Target, a type II secretion system F family protein from Proteus (possibly one domain of it): MKLQLIYRYDALTYQGELCTGKILASSNNEAFINLTQQQKIPIKIRLYKIVLFQDADKQYRIQLFEQLALLLHSGLALLPALTLLKNECRYSHWQCVLEDIIFNLMQGGSLSKQLNRYPLYFPTSLNRFVLIGGRKWKIR

Starting minibinder, 82 residues: SRFMIAIDKVDEAIEIVEGRRRLTKKNIRRLMQAVVKATKNRKVYKILGEIVKEAKKEKPSREKLLKLLRKLREELIKVMAQ

Co-folded model of the target and the binder:
Amino acid sequence: MKLQLIYRYDALTYQGELCTGKILASSNNEAFINLTQQQKIPIKIRLYKIVLFQDADKQYRIQLFEQLALLLHSGLALLPALTLLKNECRYSHWQCVLEDIIFNLMQGGSLSKQLNRYPLYFPTSLNRFVLIGGRKWKIR
Amino acid sequence: SRFMIAIDKVDEAIEIVEGRRRLTKKNIRRLMQAVVKATKNRKVYKILGEIVKEAKKEKPSREKLLKLLRKLREELIKVMAQ
Repeated sequence: MKLQLIYRYDALTYQGELCTGKILASSNNEAFINLTQQQKIPIKIRLYKIVLFQDADKQYRIQLFEQLALLLHSGLALLPALTLLKNECRYSHWQCVLEDIIFNLMQGGSLSKQLNRYPLYFPTSLNRFVLIGGRKWKIR
Repeated sequence: SRFMIAIDKVDEAIEIVEGRRRLTKKNIRRLMQAVVKATKNRKVYKILGEIVKEAKKEKPSREKLLKLLRKLREELIKVMAQ
């Protein structure tokens, strides 16, 4: 489905800190389940935005991988590189995807596993490589 | 049971607030941990969030905290009985 639903949430972390954020989910209840799986205690979840995944998103995906390759080539580590790209991203649905990927990578997950969770954004056949200096590198 | 532990932590929090003392960060963390181990109920989580928000204010309302803590206690009992 190409409709992307973005929910805004207020939650508690397990450390007792109040946090706010946005999350992609197909429903309010799915957002709740996903937040609890992230070890958050959701207090409030409201629909924030509905976005249609379009051809412009395919263009952005290409730019995203090109930018990632440049940052990695410059010597930046994966997590800082992704964080910079997320912070510069102007597309709310892409920000949500990148934030979730970053969160799971911080928990020790692999990039390829996280990309597989978002096949609309990162089709398996097209997103396994990053070009650095004209050479292909497999994303791990 | 995990619900009884959570209810015990709520009762400890009520005693502190009735005694005109402030809930510490440690008190709040232990209450939260006991509740999340017992249930993932949305209404329970909402009440818990309201308690933490109020407890962290510069001047928490004792009456509001007691009302919320008693509401949390009641809701935990309802969920346990399901």

The site on the target combines strand residues, including Leu12, Glu17, Leu18 and Ile41 to Ile43, with a loop carrying Tyr14 and Gln15 and a helical edge bearing Asn28, Phe32 and Thr36. The binder faces it with its second and third helices. All structures and binding outcomes here are computed, not measured. Each design is made from and compared with the reference, the best design so far.

Q: Binder Arg29, in helix 2, grazes target Tyr14, Val35 has no steady contact, and loop residue Lys40 brushes target Phe32 and Thr36. What do valine in place of Arg29, isoleucine in place of Val35 and alanine in place of Lys40 do to affinity?

A: They raise predicted affinity, and this design becomes the reference. The new side chains touch little, but binder Met32 now also packs on target Ile41, and binder Leu48 on target Leu12. The helices may sit more snugly, though no single substitution can take the credit.

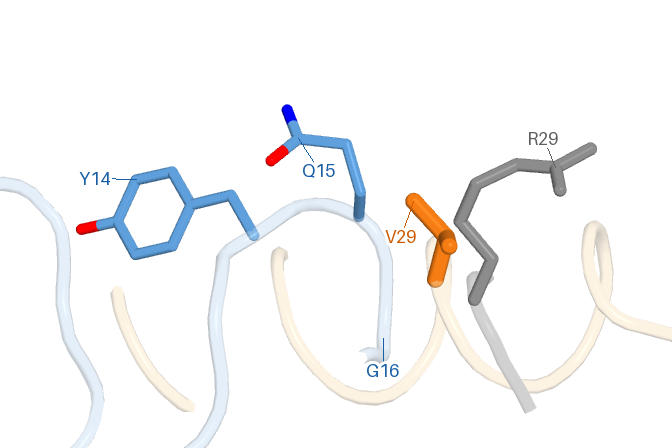
Valine in place of Arg29 near target Tyr14, Gln15 and Gly16, with the old side chain gray, the new one orange and target residues blue. Each close-up shows one of several predicted models, with close polar atoms joined by dashes; some don't hold up in repeat predictions, and the text doesn't count them.

Q: Binder Ala40 just reaches target Phe32. Is leucine in place of Ala40 a gain-of-affinity substitution?

A: No, it reduces predicted affinity. Leucine does pack on target Thr36, but a greasy, branched side chain may suit this edge of the site poorly.

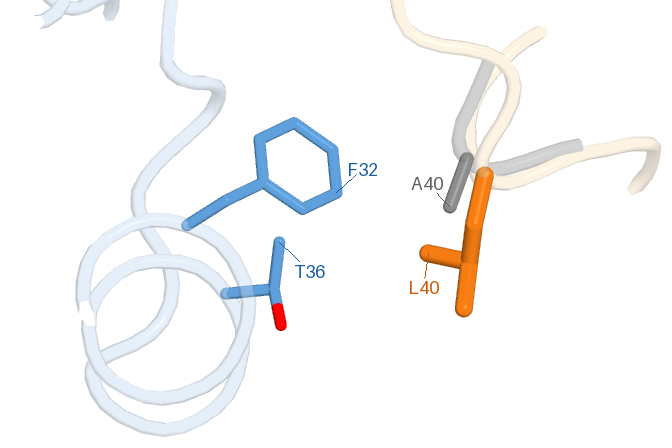
Leucine in place of Ala40, with target Phe32 and Thr36.

Q: Binder Val52, in helix 3, rests against target Leu12. Does asparagine in place of Val52 cost anything in binding?

A: Yes, predicted binding falls sharply, and the model finds no reliable arrangement for the pair. Leucine offers an amide no hydrogen bonds, so this spot probably needs a nonpolar side chain.

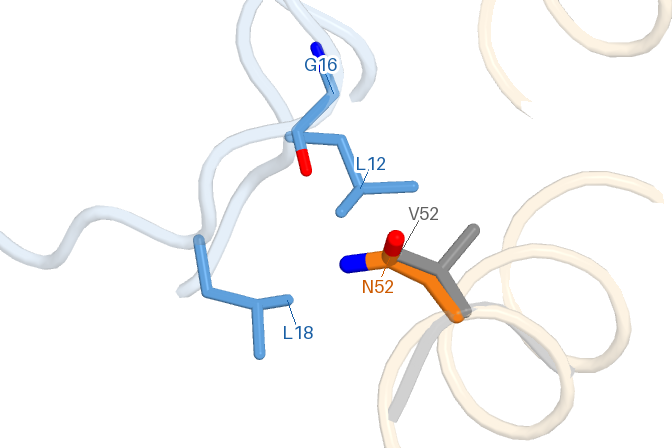
Asparagine in place of Val52, laid onto the earlier pose, with target Leu12, Gly16 and Leu18.

Q: In helix 3, binder Tyr45 lies against target Phe32, Ile41 and Pro42, and Lys56 hydrogen-bonds to the backbone of target Gly16. Asparagine in place of Tyr45 with isoleucine in place of Lys56: good idea or bad for binding?

A: Bad, by the prediction: binding drops steeply and the binder's placement becomes uncertain. Asparagine cannot cover a hydrophobic patch as a ring does, and isoleucine's side chain cannot donate a hydrogen bond. Either could be responsible.

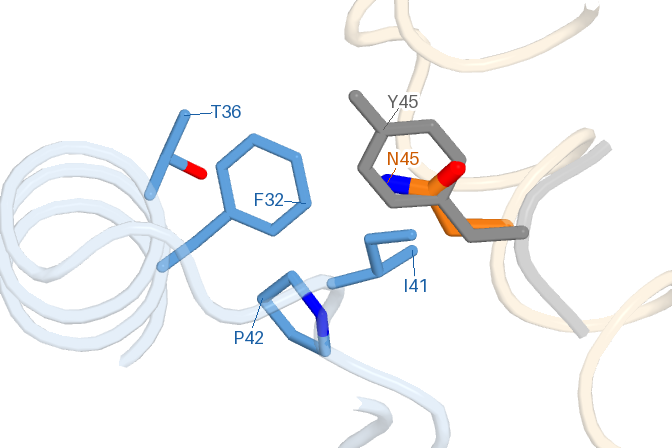
Asparagine in place of Tyr45, with target Phe32, Thr36, Ile41 and Pro42.

Q: Binder Arg42, in helix 3, hydrogen-bonds to target Asn28 and leans on target Phe32. What does proline in place of Arg42 do to affinity?

A: It reduces predicted affinity. Proline still packs on target Phe32, but the hydrogen bond is gone, suggesting that arginine's long reach and polar tip matter.

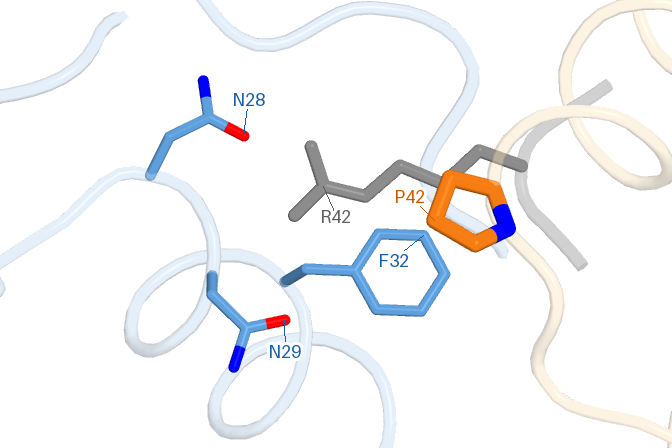
Proline in place of Arg42, with target Asn28, Asn29 and Phe32.

Q: In helix 3, binder Leu48 packs on target Leu12, and Lys53 on target Leu18. Do methionine in place of Leu48 and glutamate in place of Lys53 give a gain in affinity?

A: No, predicted affinity falls a long way, with no dependable binding mode. Methionine may fit less neatly, or glutamate may be repelled by target Glu17 nearby. The two effects cannot be separated.

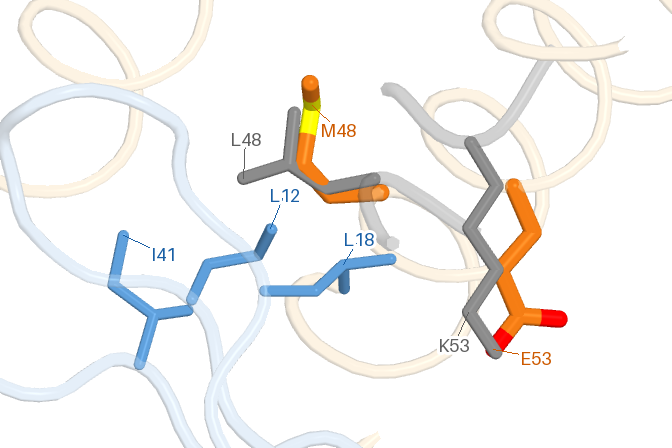
Methionine in place of Leu48 and glutamate in place of Lys53, with target Leu12, Leu18 and Ile41.

Q: Binder Met32, in helix 2, contacts target Leu12, Tyr14, Gly16 and Ile41. Does glutamine in place of Met32 cost anything in binding?

A: No, it gains predicted binding and gives the new reference. Glutamine keeps the packing on target Leu12 and Ile41 and adds a hydrogen bond to the backbone of target Thr13. Similar in length to methionine, it probably fills the same space while satisfying a polar group on the strand.

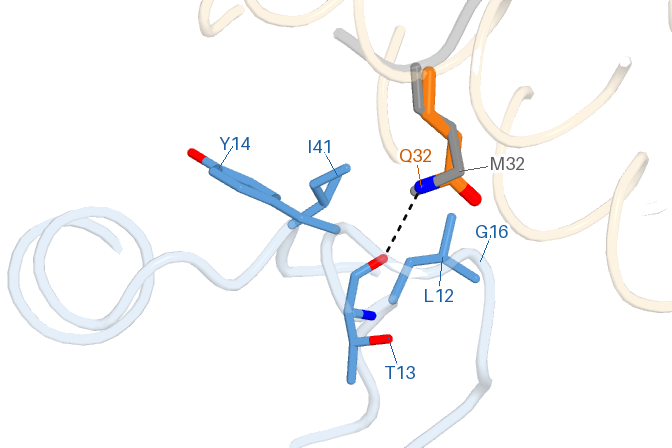
Glutamine in place of Met32, with target Leu12, Thr13, Tyr14, Gly16 and Ile41.

Q: Binder Lys25, in helix 2, forms a salt bridge with target Glu17, while Arg42 holds target Asn28 and Phe32. Glutamine in place of both Lys25 and Arg42: good idea or bad?

A: Bad; modelled binding drops heavily. Binder Gln25 hydrogen-bonds to target Glu17 and the Gln15 backbone, and Gln42 still packs on target Phe32. These neutral contacts apparently do not make up for losing the salt bridge and the bond to target Asn28.

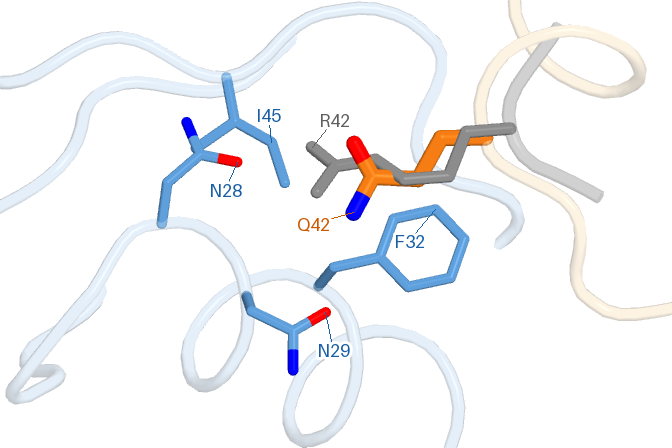
Glutamine in place of Arg42, with target Asn28, Asn29, Phe32 and Ile45.

Q: Binder Lys46, in helix 3, skims target Ile43, and Met80, in helix 4, has no steady contact. What do arginine in place of Lys46 and glutamate in place of Met80 do to affinity?

A: They raise predicted affinity, and both enter the reference. Arginine touches target Ile43 just as lightly and glutamate makes no lasting contact, so the contacts do not explain the gain.

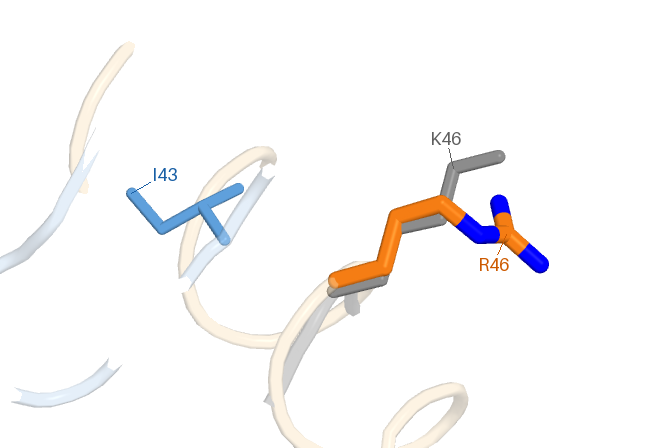
Arginine in place of Lys46, with target Ile43.

Q: Binder Lys25 pairs with target Glu17, Arg46 grazes target Ile43, and Val52 packs on target Leu12. Do methionine in place of Lys25, glutamine in place of Arg46 and lysine in place of Val52 improve affinity?

A: No, predicted affinity is far lower, and no convincing complex emerges. Removing a salt bridge and putting a charge against a leucine are both plausible causes.

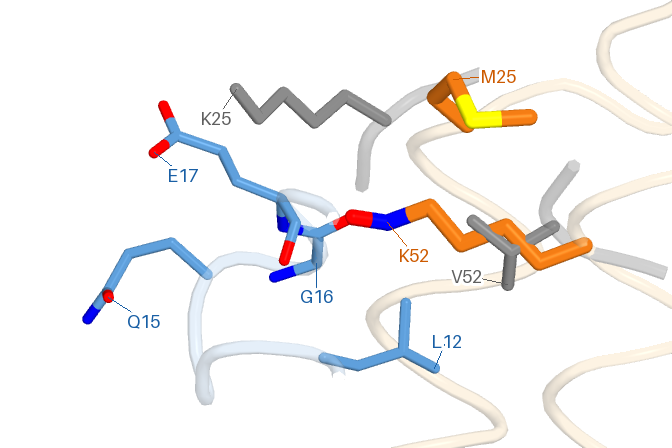
Lysine in place of Val52 and methionine in place of Lys25, with target Leu12, Gln15, Gly16 and Glu17.

Q: Binder Ala40 brushes target Phe32, Tyr45 covers target Phe32, Ile41 and Pro42, and Glu63, in helix 4, has no steady contact. Do proline in place of Ala40, phenylalanine in place of Tyr45 and arginine in place of Glu63 cost anything?

A: No cost; predicted binding holds about level, and the reference stays. Phenylalanine keeps tyrosine's packing partners, proline brushes target Phe32, and arginine makes no steady contact. The ring at binder position 45 seems to matter more than its hydroxyl.

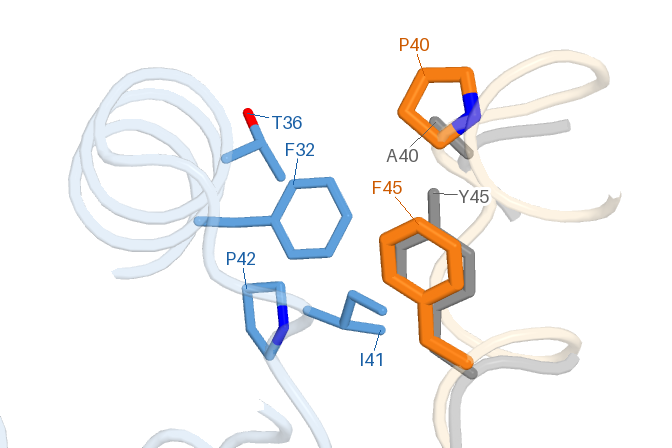
Phenylalanine in place of Tyr45 and proline in place of Ala40, with target Phe32, Thr36, Ile41 and Pro42.

Q: Binder Arg42 engages target Asn28 and Phe32, and Arg46 lightly touches target Ile43. Asparagine in place of Arg42 with tryptophan in place of Arg46: good idea or bad?

A: Bad; predicted binding plunges, and the model cannot place the binder reliably. Asparagine is probably too short to do arginine's job, and tryptophan may add crowding.

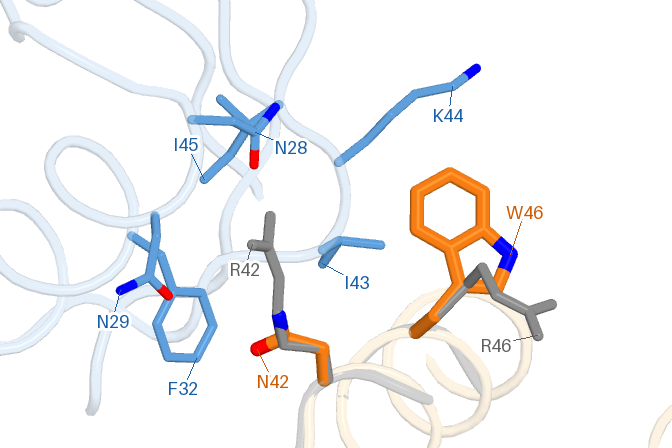
Asparagine in place of Arg42 and tryptophan in place of Arg46, laid onto the earlier pose, with target Asn28, Phe32 and Ile43.

Q: Binder Ala40 has only its faint contact with target Phe32. What does lysine in place of Ala40 do to affinity?

A: It raises predicted affinity, so the starting residue returns to the reference. Lysine brushes target Phe32 and Thr36, too lightly to explain much, though a flexible, charged side chain may suit this edge better than leucine did. The first design's gain therefore probably came from its other substitutions.

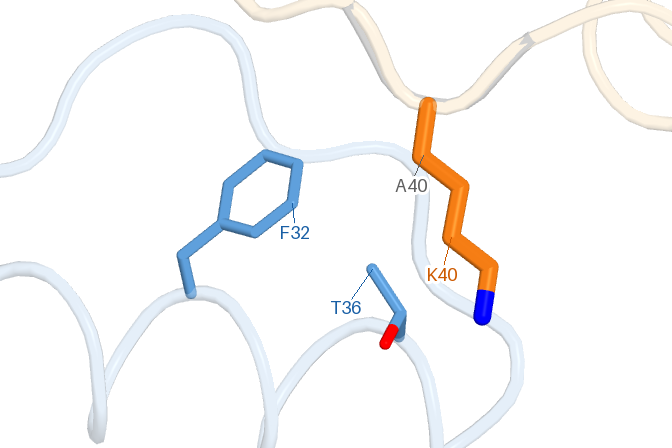
Lysine in place of Ala40, with target Phe32 and Thr36.

Q: Binder Val36, in helix 2, packs on target Ile41. Is tryptophan in place of Val36 a gain-of-affinity substitution?

A: No, it greatly reduces predicted affinity and leaves no trustworthy pose. Both residues are hydrophobic, so the likely trouble is a large ring in a space that fits valine.

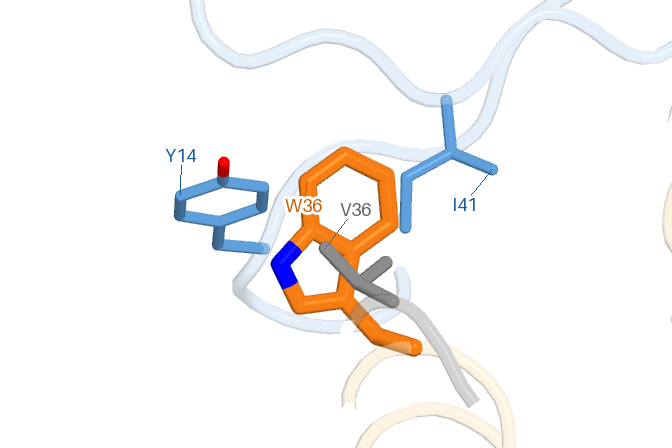
Tryptophan in place of Val36, with target Tyr14 and Ile41.

Q: Binder Tyr45 sits on target Phe32, Ile41 and Pro42, while Lys56 bonds to the target's Gly16 backbone and now also pairs with its Glu17. Do phenylalanine in place of Tyr45 and methionine in place of Lys56 cost anything?

A: Yes, much of the predicted binding is lost, along with any well-defined placement. Phenylalanine was tolerated earlier, albeit in different company, so suspicion falls on methionine, which can make neither of lysine's polar contacts.

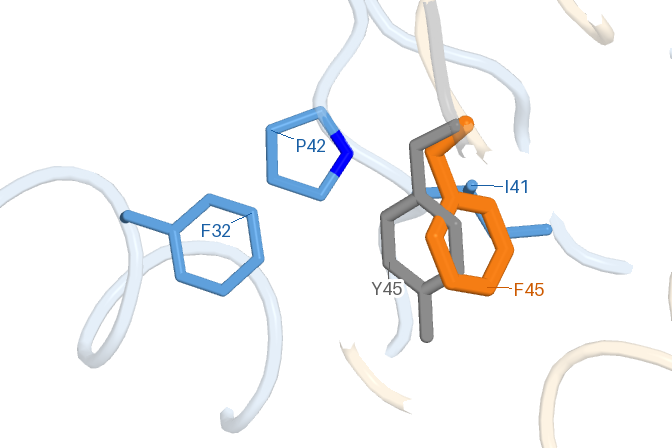
Phenylalanine in place of Tyr45, laid onto the earlier pose, with target Phe32, Ile41 and Pro42.

Q: Binder Gln32 packs on target Leu12 and Ile41 and bonds to the target's Thr13 backbone, while Arg46 skims target Ile43. Alanine in place of Gln32 with lysine in place of Arg46: good idea or bad?

A: Bad; predicted binding is far weaker, and the binder docks differently. Alanine only grazes target Ile41, and lysine grazes target Gly16. Earlier references carried Lys46, so losing glutamine's packing and hydrogen bond is the likelier cause.

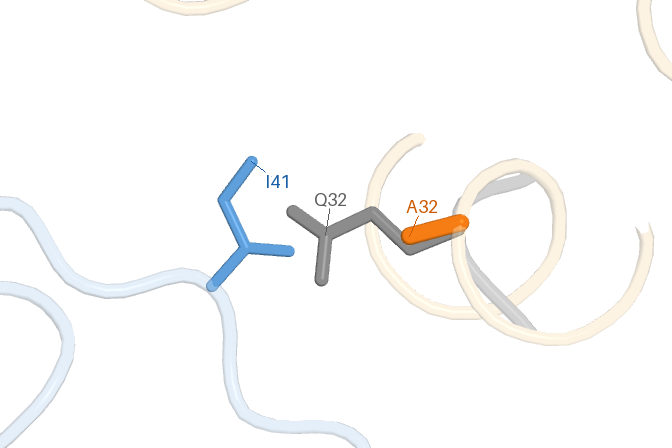
Alanine in place of Gln32, with the old binder laid onto the new pose, beside target Ile41.

Q: Binder Lys25 pairs with target Glu17, Gln32 contacts target Leu12, Thr13 and Ile41, and Val52 rests on target Leu12. What do glutamate in place of Lys25, aspartate in place of Gln32 and threonine in place of Val52 do to affinity?

A: They reduce predicted affinity severely, with no credible docking. Glutamate would face a like charge, aspartate is short and charged for a hydrophobic setting, and threonine brings a hydroxyl to target Leu12. Any of these could contribute.

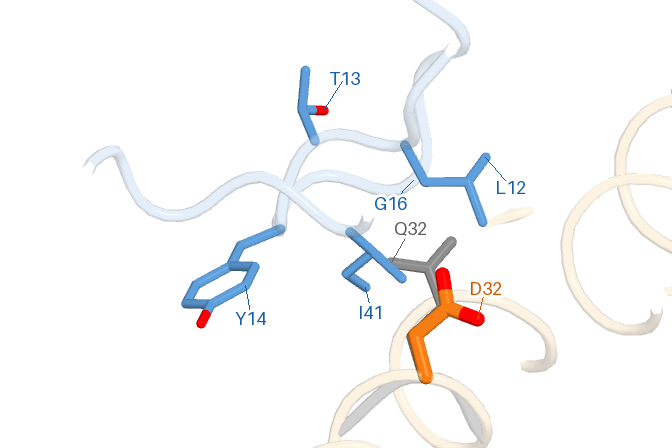
Aspartate in place of Gln32, laid onto the earlier pose, with target Leu12, Thr13, Tyr14, Gly16 and Ile41.

Q: Binder Arg42 holds target Asn28 and Phe32, and Leu48 packs on target Leu12. Do glutamate in place of Arg42 and methionine in place of Leu48 improve affinity?

A: No, predicted affinity drops steeply and the pose is unresolved. Every design replacing Arg42 has fared worse, but so have both carrying Met48, so the blame cannot be assigned.

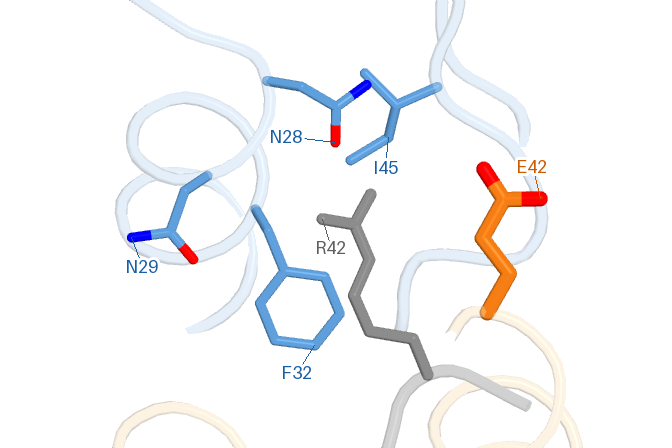
Glutamate in place of Arg42, with target Asn28, Asn29, Phe32 and Ile45.

Q: Binder Gly49, in helix 3, makes slight contact with target Leu12 and Ile43. Does isoleucine in place of Gly49 cost anything in binding?

A: Yes, the predicted loss is large, and the binder finds no secure position. Having no side chain probably lets the helix lie close to the target's strands, where isoleucine would wedge them apart.

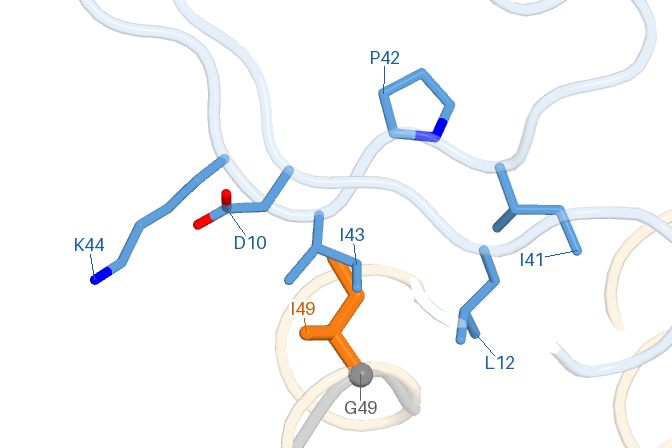
Isoleucine in place of Gly49, laid onto the earlier pose, with target Asp10, Leu12, Ile41 and Ile43.

The best design overall is the reference with Lys40 restored: SRFMIAIDKVDEAIEIVEGRRRLTKKNIVRLQQAIVKATKNRKVYRILGEIVKEAKKEKPSREKLLKLLRKLREELIKVEAQ

It differs from the start by Val29, Gln32, Ile35, Arg46 and Glu80. Its modelled interface is confident, and it is predicted to bind far better than the starting design.

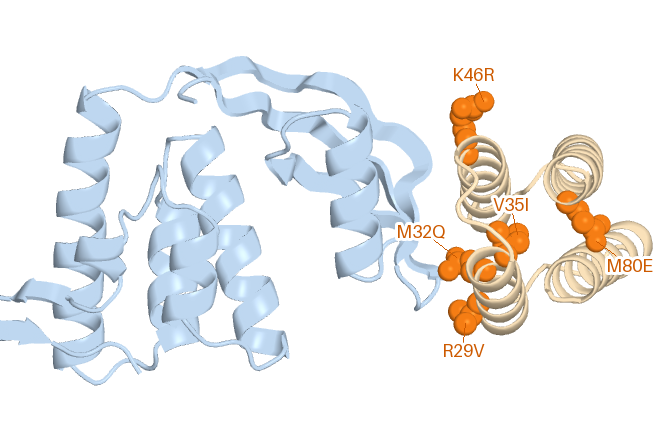
The whole final complex, with the target pale blue, the binder pale orange and side chains that differ from the start as orange spheres.

The predictions favor a binder that covers target Leu12 and Ile41 with modest hydrophobic side chains, here Val36, Leu48 and Val52, and keeps Gly49 where room seems scarce. They favor an aromatic ring at binder position 45 over target Phe32, Ile41 and Pro42, and glutamine at position 32 to combine packing with a backbone hydrogen bond.

Around this core, they favor long, positive side chains: binder Arg42 reaching target Asn28, Lys40 at the edge and, on evidence from combined substitutions, Lys25 and Lys56 at target Glu17 and Lys53 on target Leu18. They disfavor bulk at binder positions 36 and 49, polarity at 52, leucine at 40 and, less certainly, short side chains at 32 and lost or reversed positive charges near target Glu17.